# A nanobody against archaeal elongation factor 1-beta

The starting design was a 120-residue nanobody (VHH) with no reliably predicted position on its target, elongation factor 1-beta from Archaea. All structures and binding effects described here were computed, and none was measured.

Target sequence: MGEVGMQYRVLPEGLDVDLDKLKHEIAKALPKEAALRASETRPVAYGLNALHVLIVIDDKKGGAEQIEDAISKVPGVQSVEIVEMGLL

Starting nanobody: EVQLLESGGGEVQPGGSLRLSCAASGFSIVISRMSWYRQAPGKQREWVSEIALFGRTNYAESVKGRFTISRDNAKNTLYLQMSSLRAEDTAVYYCAKGYIFGRRNEPDHWGQGTLVTVKP

Computed backbone of the complex, before any changes:
Amino acid sequence: MGEVGMQYRVLPEGLDVDLDKLKHEIAKALPKEAALRASETRPVAYGLNALHVLIVIDDKKGGAEQIEDAISKVPGVQSVEIVEMGLL
Amino acid sequence: EVQLLESGGGEVQPGGSLRLSCAASGFSIVISRMSWYRQAPGKQREWVSEIALFGRTNYAESVKGRFTISRDNAKNTLYLQMSSLRAEDTAVYYCAKGYIFGRRNEPDHWGQGTLVTVKP
């Protein structure tokens, strides 16, 4: 048994959103079973960047379905979508 | 500091085998797109193979079936097992690190390279 990894793409509300702060707030908003393991910024268009995050959870504990909702509620998040998931 | 250190190159006869290694430090290879490139004298650098975040592998058509990319997460080391080597495989081979969710042509760090020579 291992960890399940989920890559999410998080689009900020605008150019004025501090992506380092957003990363921190996302990590705090996760359920206790989940952890932010890594993140990267990726350009989208015209200076706007998306924040990609790798969230991990023990595959025995459940709770994966709550993660997207938790991220979506963080102030500064316009949208969140899962990009890929798999075992680590 | 991200570092990539290749080893395992050398001279080999046609039809022979080599295993290249790339020791990584400063990041975790399991959560990165890792790839091998090669550059023959006088040629442009070309993509050879990649292994993505969740272990999916892809290969250039010219090496498919002969080369195998793999990784050892405990040793933070990327490998390229090369078999059925041909003269056209002669090149300096480079290990490259990309973004977690990146495109093939976006490596952000490179190793120094290791020379593979296939001799008659």
């Amino acid at each position: 048994m291992g960890e399940v990894g989920m890559q999410y793409r998080v689009l900020p509300e605008g150019l004025d959103v501090d992506l380092d702060k957003l990363k921190h707030e996302i990590a705090k908003a996760l359920p206790k079973e989940a952890a932010l393991r890594a993140s990267e910024t990726r350009p989208v268009a015209y200076g706007l960047n998306a924040l990609h995050v790798l969230i991990v959870i023990d595959d025995k504990k459940g709770g994966a379905e709550q993660i997207e909702d938790a991220i979506s509620k963080v102030p500064g998040v316009q949208s969140v979508e899962i990009v890929e998931m798999g075992l680590l | 500091e991200v570092q990539l250190l290749e080893s395992g190159g050398g001279e080999v006869q046609p039809g022979g085998s080599l295993r290249l290694s790339c020791a990584a430090s400063g990041f975790s290879i399991v959560i990165s797109r890792m790839s091998w490139y090669r550059q023959a004298p006088g040629k442009q650098r070309e993509w050879v193979s990649e292994i993505a975040l969740f272990g999916r592998t892809n290969y250039a058509e010219s090496v498919k079936g002969r080369f195998t990319i793999s990784r050892d997460n405990a040793k933070n080391t990327l490998y390229l097992q090369m078999s059925s080597l041909r003269a056209e495989d002669t090149a300096v081979y480079y290990c490259a690190k990309g973004y977690i969710f990146g495109r093939r042509n976006e490596p952000d760090h490179w190793g120094q390279g290791t020379l593979v020579t296939v001799k008659p």

Residues are numbered sequentially along each chain, without an antibody numbering scheme. Each round was built on and compared with the reference, meaning the best design up to that point.

## Round 1: I100N

I100N put a polar amide in place of a hydrophobic side chain in the binder's CDR3. With the starting pose unsettled, I100 had no assignable contacts. When the substitution was modeled, the complex was destabilized. The variant had no dependable pose either, so no structural explanation was available. The starting design remained the reference.

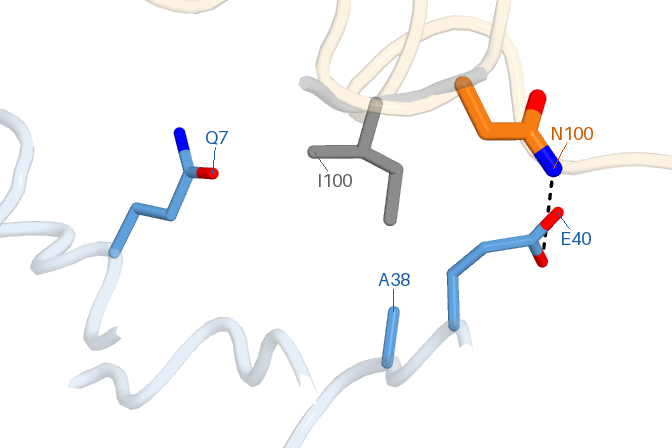
I100N with target Q7, A38 and E40, showing the old side chain in gray, the new one in orange and target residues in blue. Throughout, dashed lines are the polar contacts of just the one model drawn; the description keeps to bonds found in a majority of the models.

## Round 2: V30I, I31L and Y99P

This round combined V30I and I31L in CDR1 with Y99P in CDR3, all at positions without defined contacts. In a word, the prediction was better, and the variant became the reference.

The nanobody now had a discernible pose. Its I30 rested on target L88, L31 lay against target R37, and P99 grazed target E40 and R42. Proline restricts the backbone and may have steadied CDR3, while the reshaped aliphatic side chains may have fitted the surface better. This round alone could not separate their contributions.

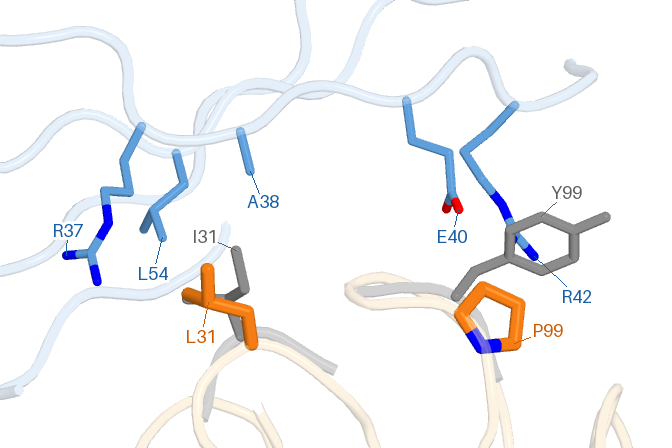
I31L and Y99P with target R37, A38, E40, R42 and L54.

## Round 3: G102E

G102E added an acidic side chain in CDR3, where the glycine had lightly touched target E40 and R42. The variant was predicted to associate less readily than the reference and could not be placed reliably. Although glutamate could in principle pair with R42, it may have been repelled by E40, or the loop may have needed glycine's flexibility.

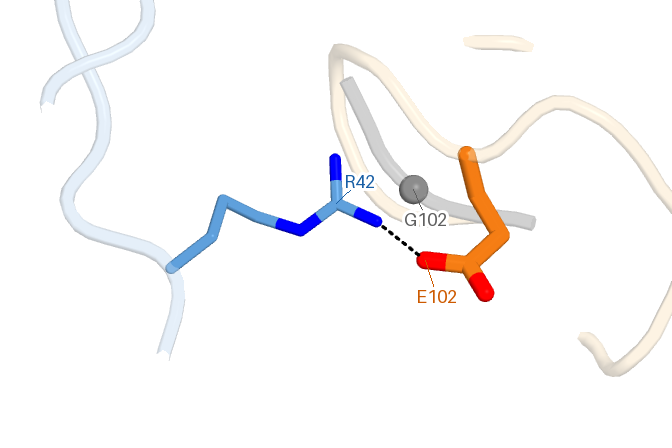
G102E with target R42.

## Round 4: F54K

F54K replaced a CDR2 phenylalanine that lay across target G5, L54, E84, M85, G86 and L88. When it was modeled, the complex was greatly destabilized, and no clear pose remained. Glycines in strands leave flat, exposed backbone that an aromatic ring can cover, here bordered by nonpolar side chains. A flexible, charged lysine probably covered this patch poorly, even with E84 nearby.

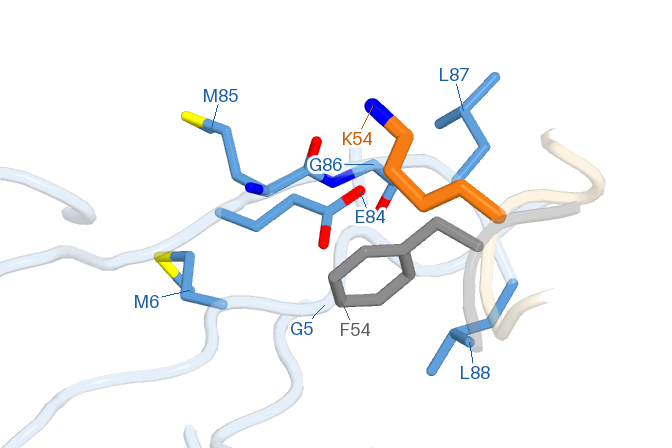
F54K laid onto the reference pose, with target G5, M6 and E84 through L88.

## Round 5: F54H

F54H put a different ring at the same CDR2 position, where phenylalanine covered the patch around target G5 and G86. The predicted result, in short, was far worse. The binder again lacked a settled position. Histidine is smaller and more polar than phenylalanine, which suggested that the patch needed hydrophobic surface as well as a flat shape.

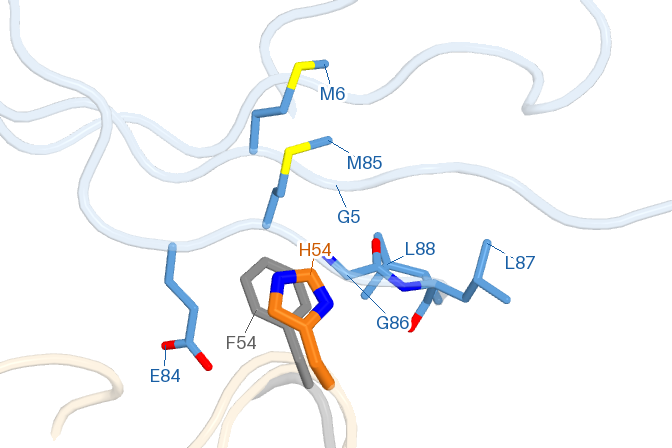
F54H laid onto the reference pose, with target G5, M6 and E84 through L88.

## Round 6: P99Y

P99Y restored the original CDR3 tyrosine in place of a proline that only brushed target E40 and R42. This variant was expected to bind less readily than the reference, and its pose became uncertain. Because I30 and L31 stayed in the binder, the reversal showed that P99 itself contributed in this background. With so little direct contact, it probably acted through loop shape.

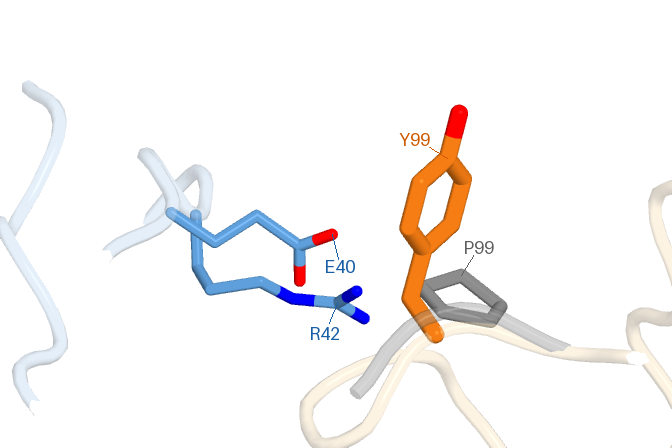
P99Y laid onto the reference pose, with target E40 and R42.

## Round 7: S32A

S32A removed a hydroxyl from a CDR1 residue that had no consistent contact with the target. The modeled complex was stabilized, and the substitution was carried forward. A32 also stayed clear of the target, and binder I30 lost its packing against target L88, so the contacts did not explain the gain. An effect on CDR1 conformation was one possibility.

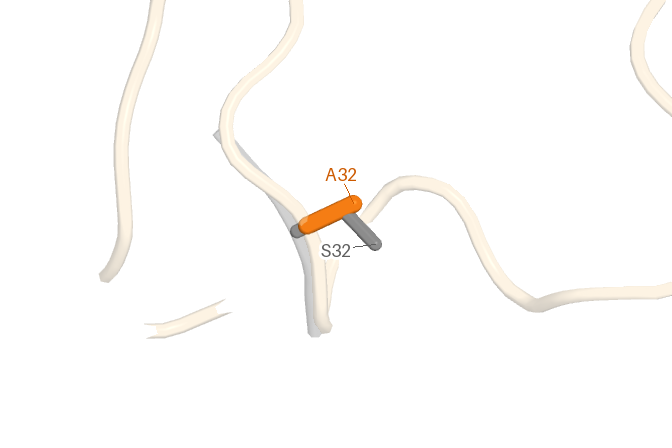
S32A, with no target residue close enough to be drawn.

## Round 8: P107I

P107I exchanged a proline late in CDR3, with no lasting target contact, for a branched hydrophobic residue. The computed verdict was better, and I107 joined the reference. It made no steady contact either. Any benefit was presumably indirect, perhaps through a freer backbone or better packing within the nanobody.

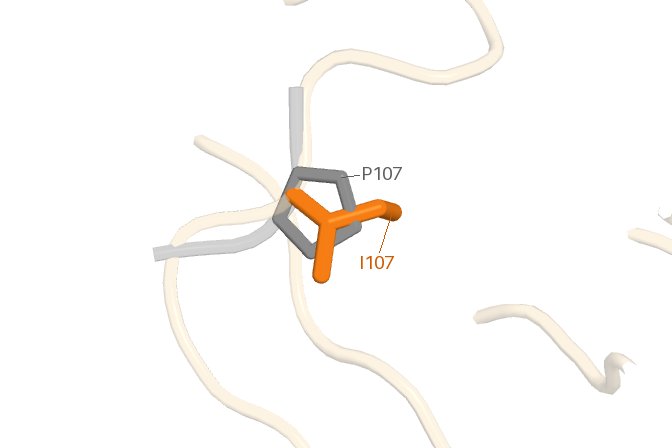
P107I, with no target residue near enough to be shown.

## Round 9: L31F

L31F enlarged a CDR1 side chain that at this stage just reached target R37 and L54. The variant was predicted to associate much less readily than the reference, and no trustworthy pose emerged. A light contact need not mean spare room: the rigid ring may have been too bulky for the space that leucine occupied.

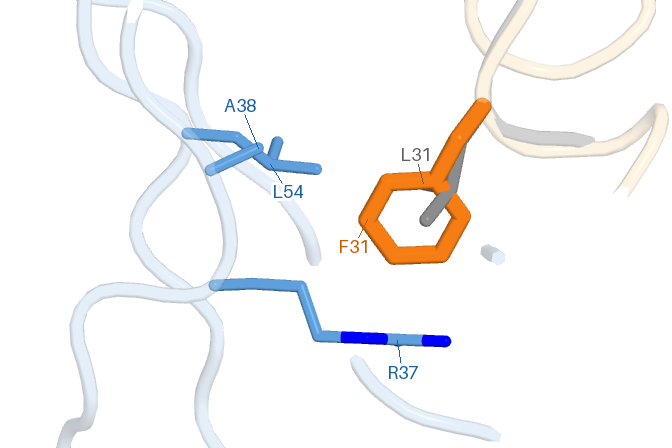
L31F laid onto the reference pose, with target R37, A38 and L54.

## Round 10: F101R

F101R replaced the CDR3 phenylalanine that nestled against target Q7, S39, E40, H52, V53 and L54. When it was modeled, the complex was strongly destabilized and lost its defined arrangement. The ring had spanned neighboring strands and probably served as an anchor. Any attraction between arginine and target E40 apparently could not repay the lost packing and the cost of burying a charge.

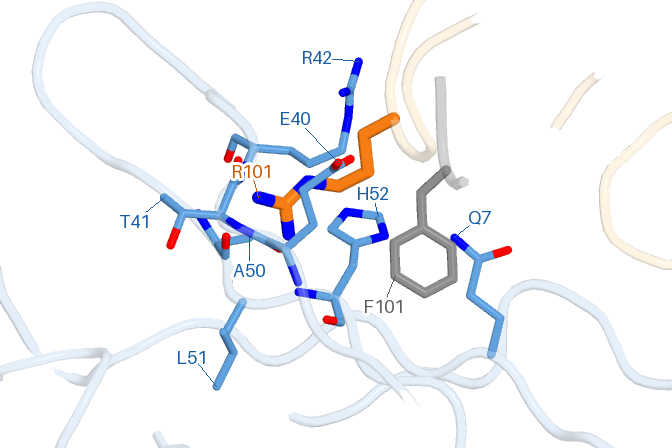
F101R laid onto the reference pose, with target residues including Q7, E40, R42 and H52.

## Round 11: F54G

F54G removed the CDR2 side chain then in contact with target G5, M6, L54, E84, M85, G86 and L88. Put briefly, the prediction was far worse, with no convincing placement of the binder. Glycine introduced neither charge nor bulk, so the loss of phenylalanine's packing was the likeliest common cause for this result and those with lysine and histidine.

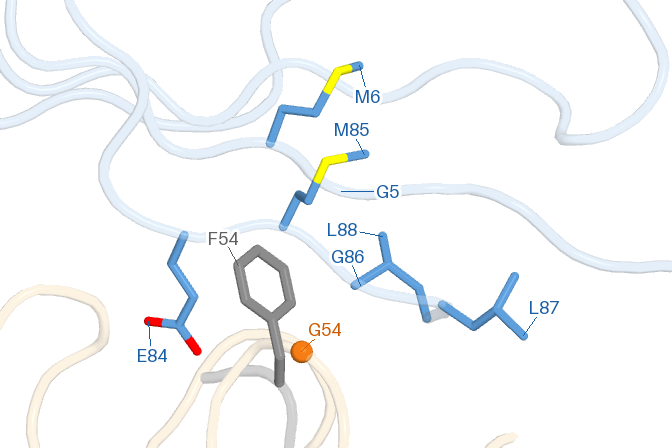
F54G with target G5, M6 and E84 through L88.

## Round 12: I30V, I100L and R103P

I30V in CDR1 came with I100L and R103P in CDR3. Beforehand, I30 had grazed target R37, I100 had skimmed target A38, E40 and L54, and R103 had sat near the likewise positive target R42. The variant was predicted to bind less readily than the reference and was set aside.

V30 had no steady contact, and P103 lightly touched target R42. Binder L100 and F101 each gained a backbone hydrogen bond to target E40, but F101 stopped packing against target V53. A shift in the seating of that ring may have outweighed the new bonds and the relief of charge repulsion, though no single substitution could be blamed.

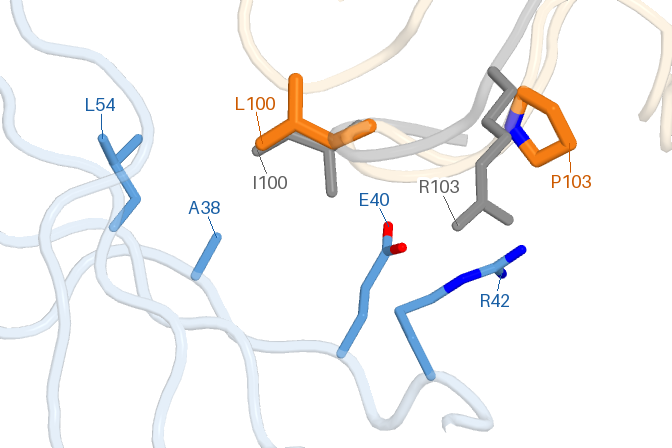
I100L and R103P with target A38, E40, R42 and L54.

## Round 13: G55S

G55S added a small polar side chain beside F54 in CDR2, where the glycine had no regular target contact. When it was modeled, the complex was stabilized, and the variant became the reference. S55 did not engage the target itself, but its neighbor R56 now packed against target E84. The serine may have favored a loop conformation that brought those oppositely charged residues together.

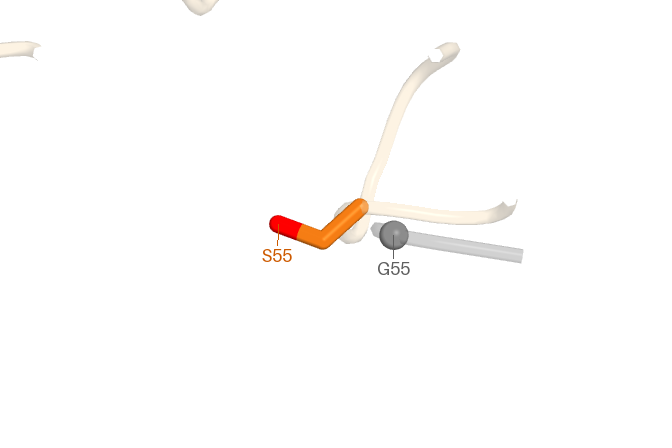
G55S, with no target residue within drawing distance.

## Round 14: L31Y, F101I and G102P

L31Y in CDR1 was combined with F101I and G102P in CDR3. L31 had rested on target R37, F101 had covered target Q7, S39, E40 and H52 through L54, and G102 had brushed target E40 and R42. In sum, the computed outcome was far worse.

Y31 lay against target R37 and L54, and P102 just reached target R42. I101 contacted target Q7, A38, E40, H52 and V53 and made a backbone hydrogen bond to R42. However, neither I101 nor binder F54 packed against target L54, as both phenylalanines had before. That loss may have mattered, but the substitutions' separate effects were unresolved.

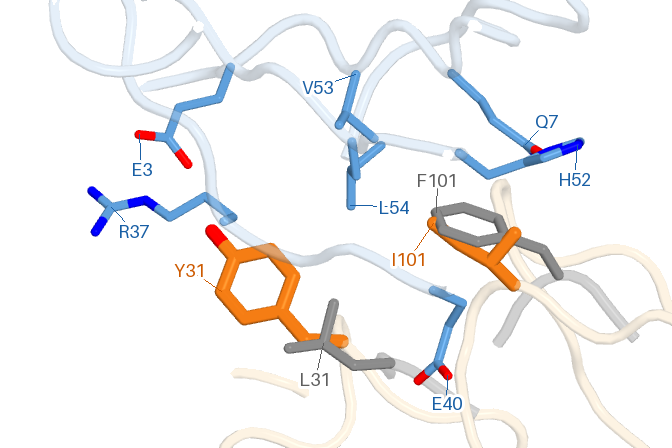
F101I and L31Y with target residues including Q7, R37, E40, H52, V53 and L54.

## Round 15: F54M

F54M put a flexible hydrophobic chain in place of the CDR2 ring lying on target G5, L54, E84, M85, G86 and L88. The variant was expected to associate less readily than the reference, though the drop was smaller than with lysine, histidine or glycine.

M54 held onto target G5, E84, M85 and G86 and added M6, but no longer packed against the target's L54 or L88. Binder R56 also lost its packing with target E84. Hydrophobicity seemed to preserve part of the fit, while full coverage probably took the broad phenyl ring.

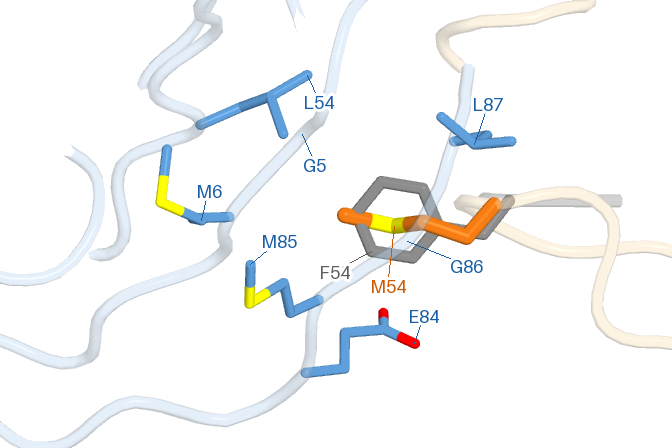
F54M with target G5, M6, L54 and E84 through L87.

## Round 16: P99A

P99A replaced the CDR3 proline that made glancing contact with target E40 and R42. In the model, the complex was destabilized. A99 kept only a slight touch on E40. Since small alanine and large tyrosine both fell short, proline's backbone constraint was a likelier explanation than side-chain size.

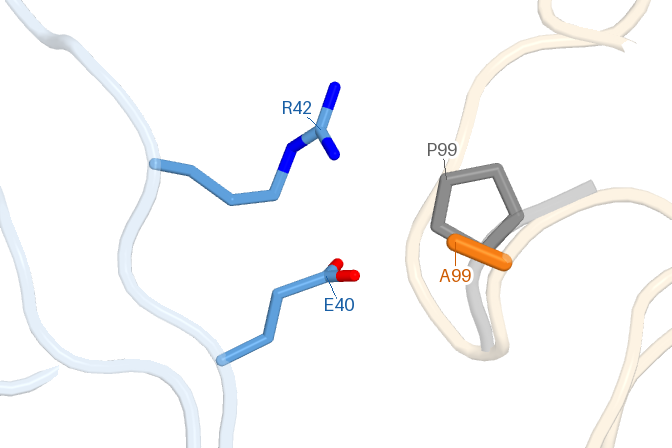
P99A with target E40 and R42.

## Round 17: I30V, P99S and I100L

I30V in CDR1 accompanied P99S and I100L in CDR3. In the reference, I30 lay against target L88, P99 grazed target E40 and R42, and I100 rested on E40. In a word, the prediction was worse, and the reference stood.

V30 lost steady contact, and L100 only skimmed target A38 and L54. S99 formed a hydrogen bond to target E40, and binder F101 gained packing against target A38. These additions apparently did not offset the loss of proline and of the isoleucine contacts, although the costs could not be assigned individually.

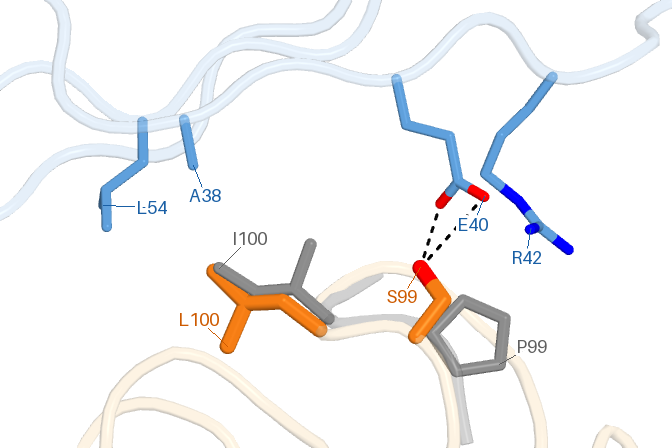
I100L and P99S with target A38, E40, R42 and L54.

## The final design

The best design was the one from round 13, carrying V30I, I31L, S32A, G55S, Y99P and P107I. It was predicted to be far better than the start, and its interface was modeled with moderate confidence.

Final nanobody: EVQLLESGGGEVQPGGSLRLSCAASGFSIILARMSWYRQAPGKQREWVSEIALFSRTNYAESVKGRFTISRDNAKNTLYLQMSSLRAEDTAVYYCAKGPIFGRRNEIDHWGQGTLVTVKP

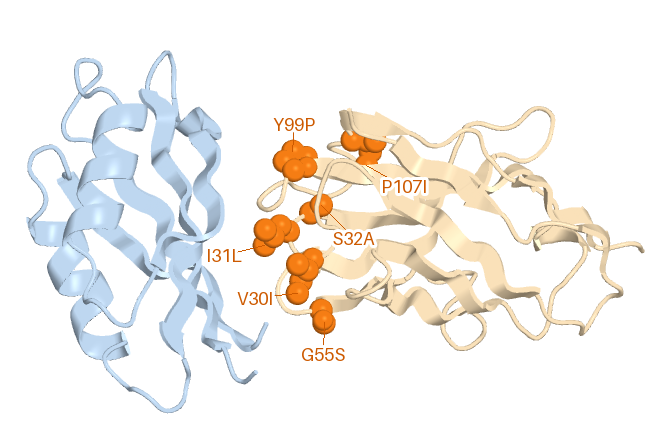
The whole final complex, with the target in pale blue, the binder in pale orange and the side chains that differ from the start as orange spheres.

## What this target wants from a binder

The predictions favored hydrophobic aromatic rings laid against the target's strands. Binder F54 covered target G5, L54, E84 through G86 and the loop residue L88, while binder F101 covered target Q7, S39, E40 and H52 through L54. Aliphatic side chains surrounded them, with binder I30, L31, L53 and I100 resting on target L88, R37, L54 and E40, respectively. Salt bridges joined binder R56 to target E84 and binder E106 to target R42, though neither was tested by substitution.

The models also favored binder residues with little or no target contact, namely A32, S55, P99 and I107, possibly because they shaped the loops. They disfavored charged, polar, tiny or flexible replacements for F54, arginine at 101, phenylalanine at 31, glutamate at 102 and, in the starting design, asparagine at 100. Variants that gained hydrogen bonds while giving up established packing or P99 were also predicted to bind less well.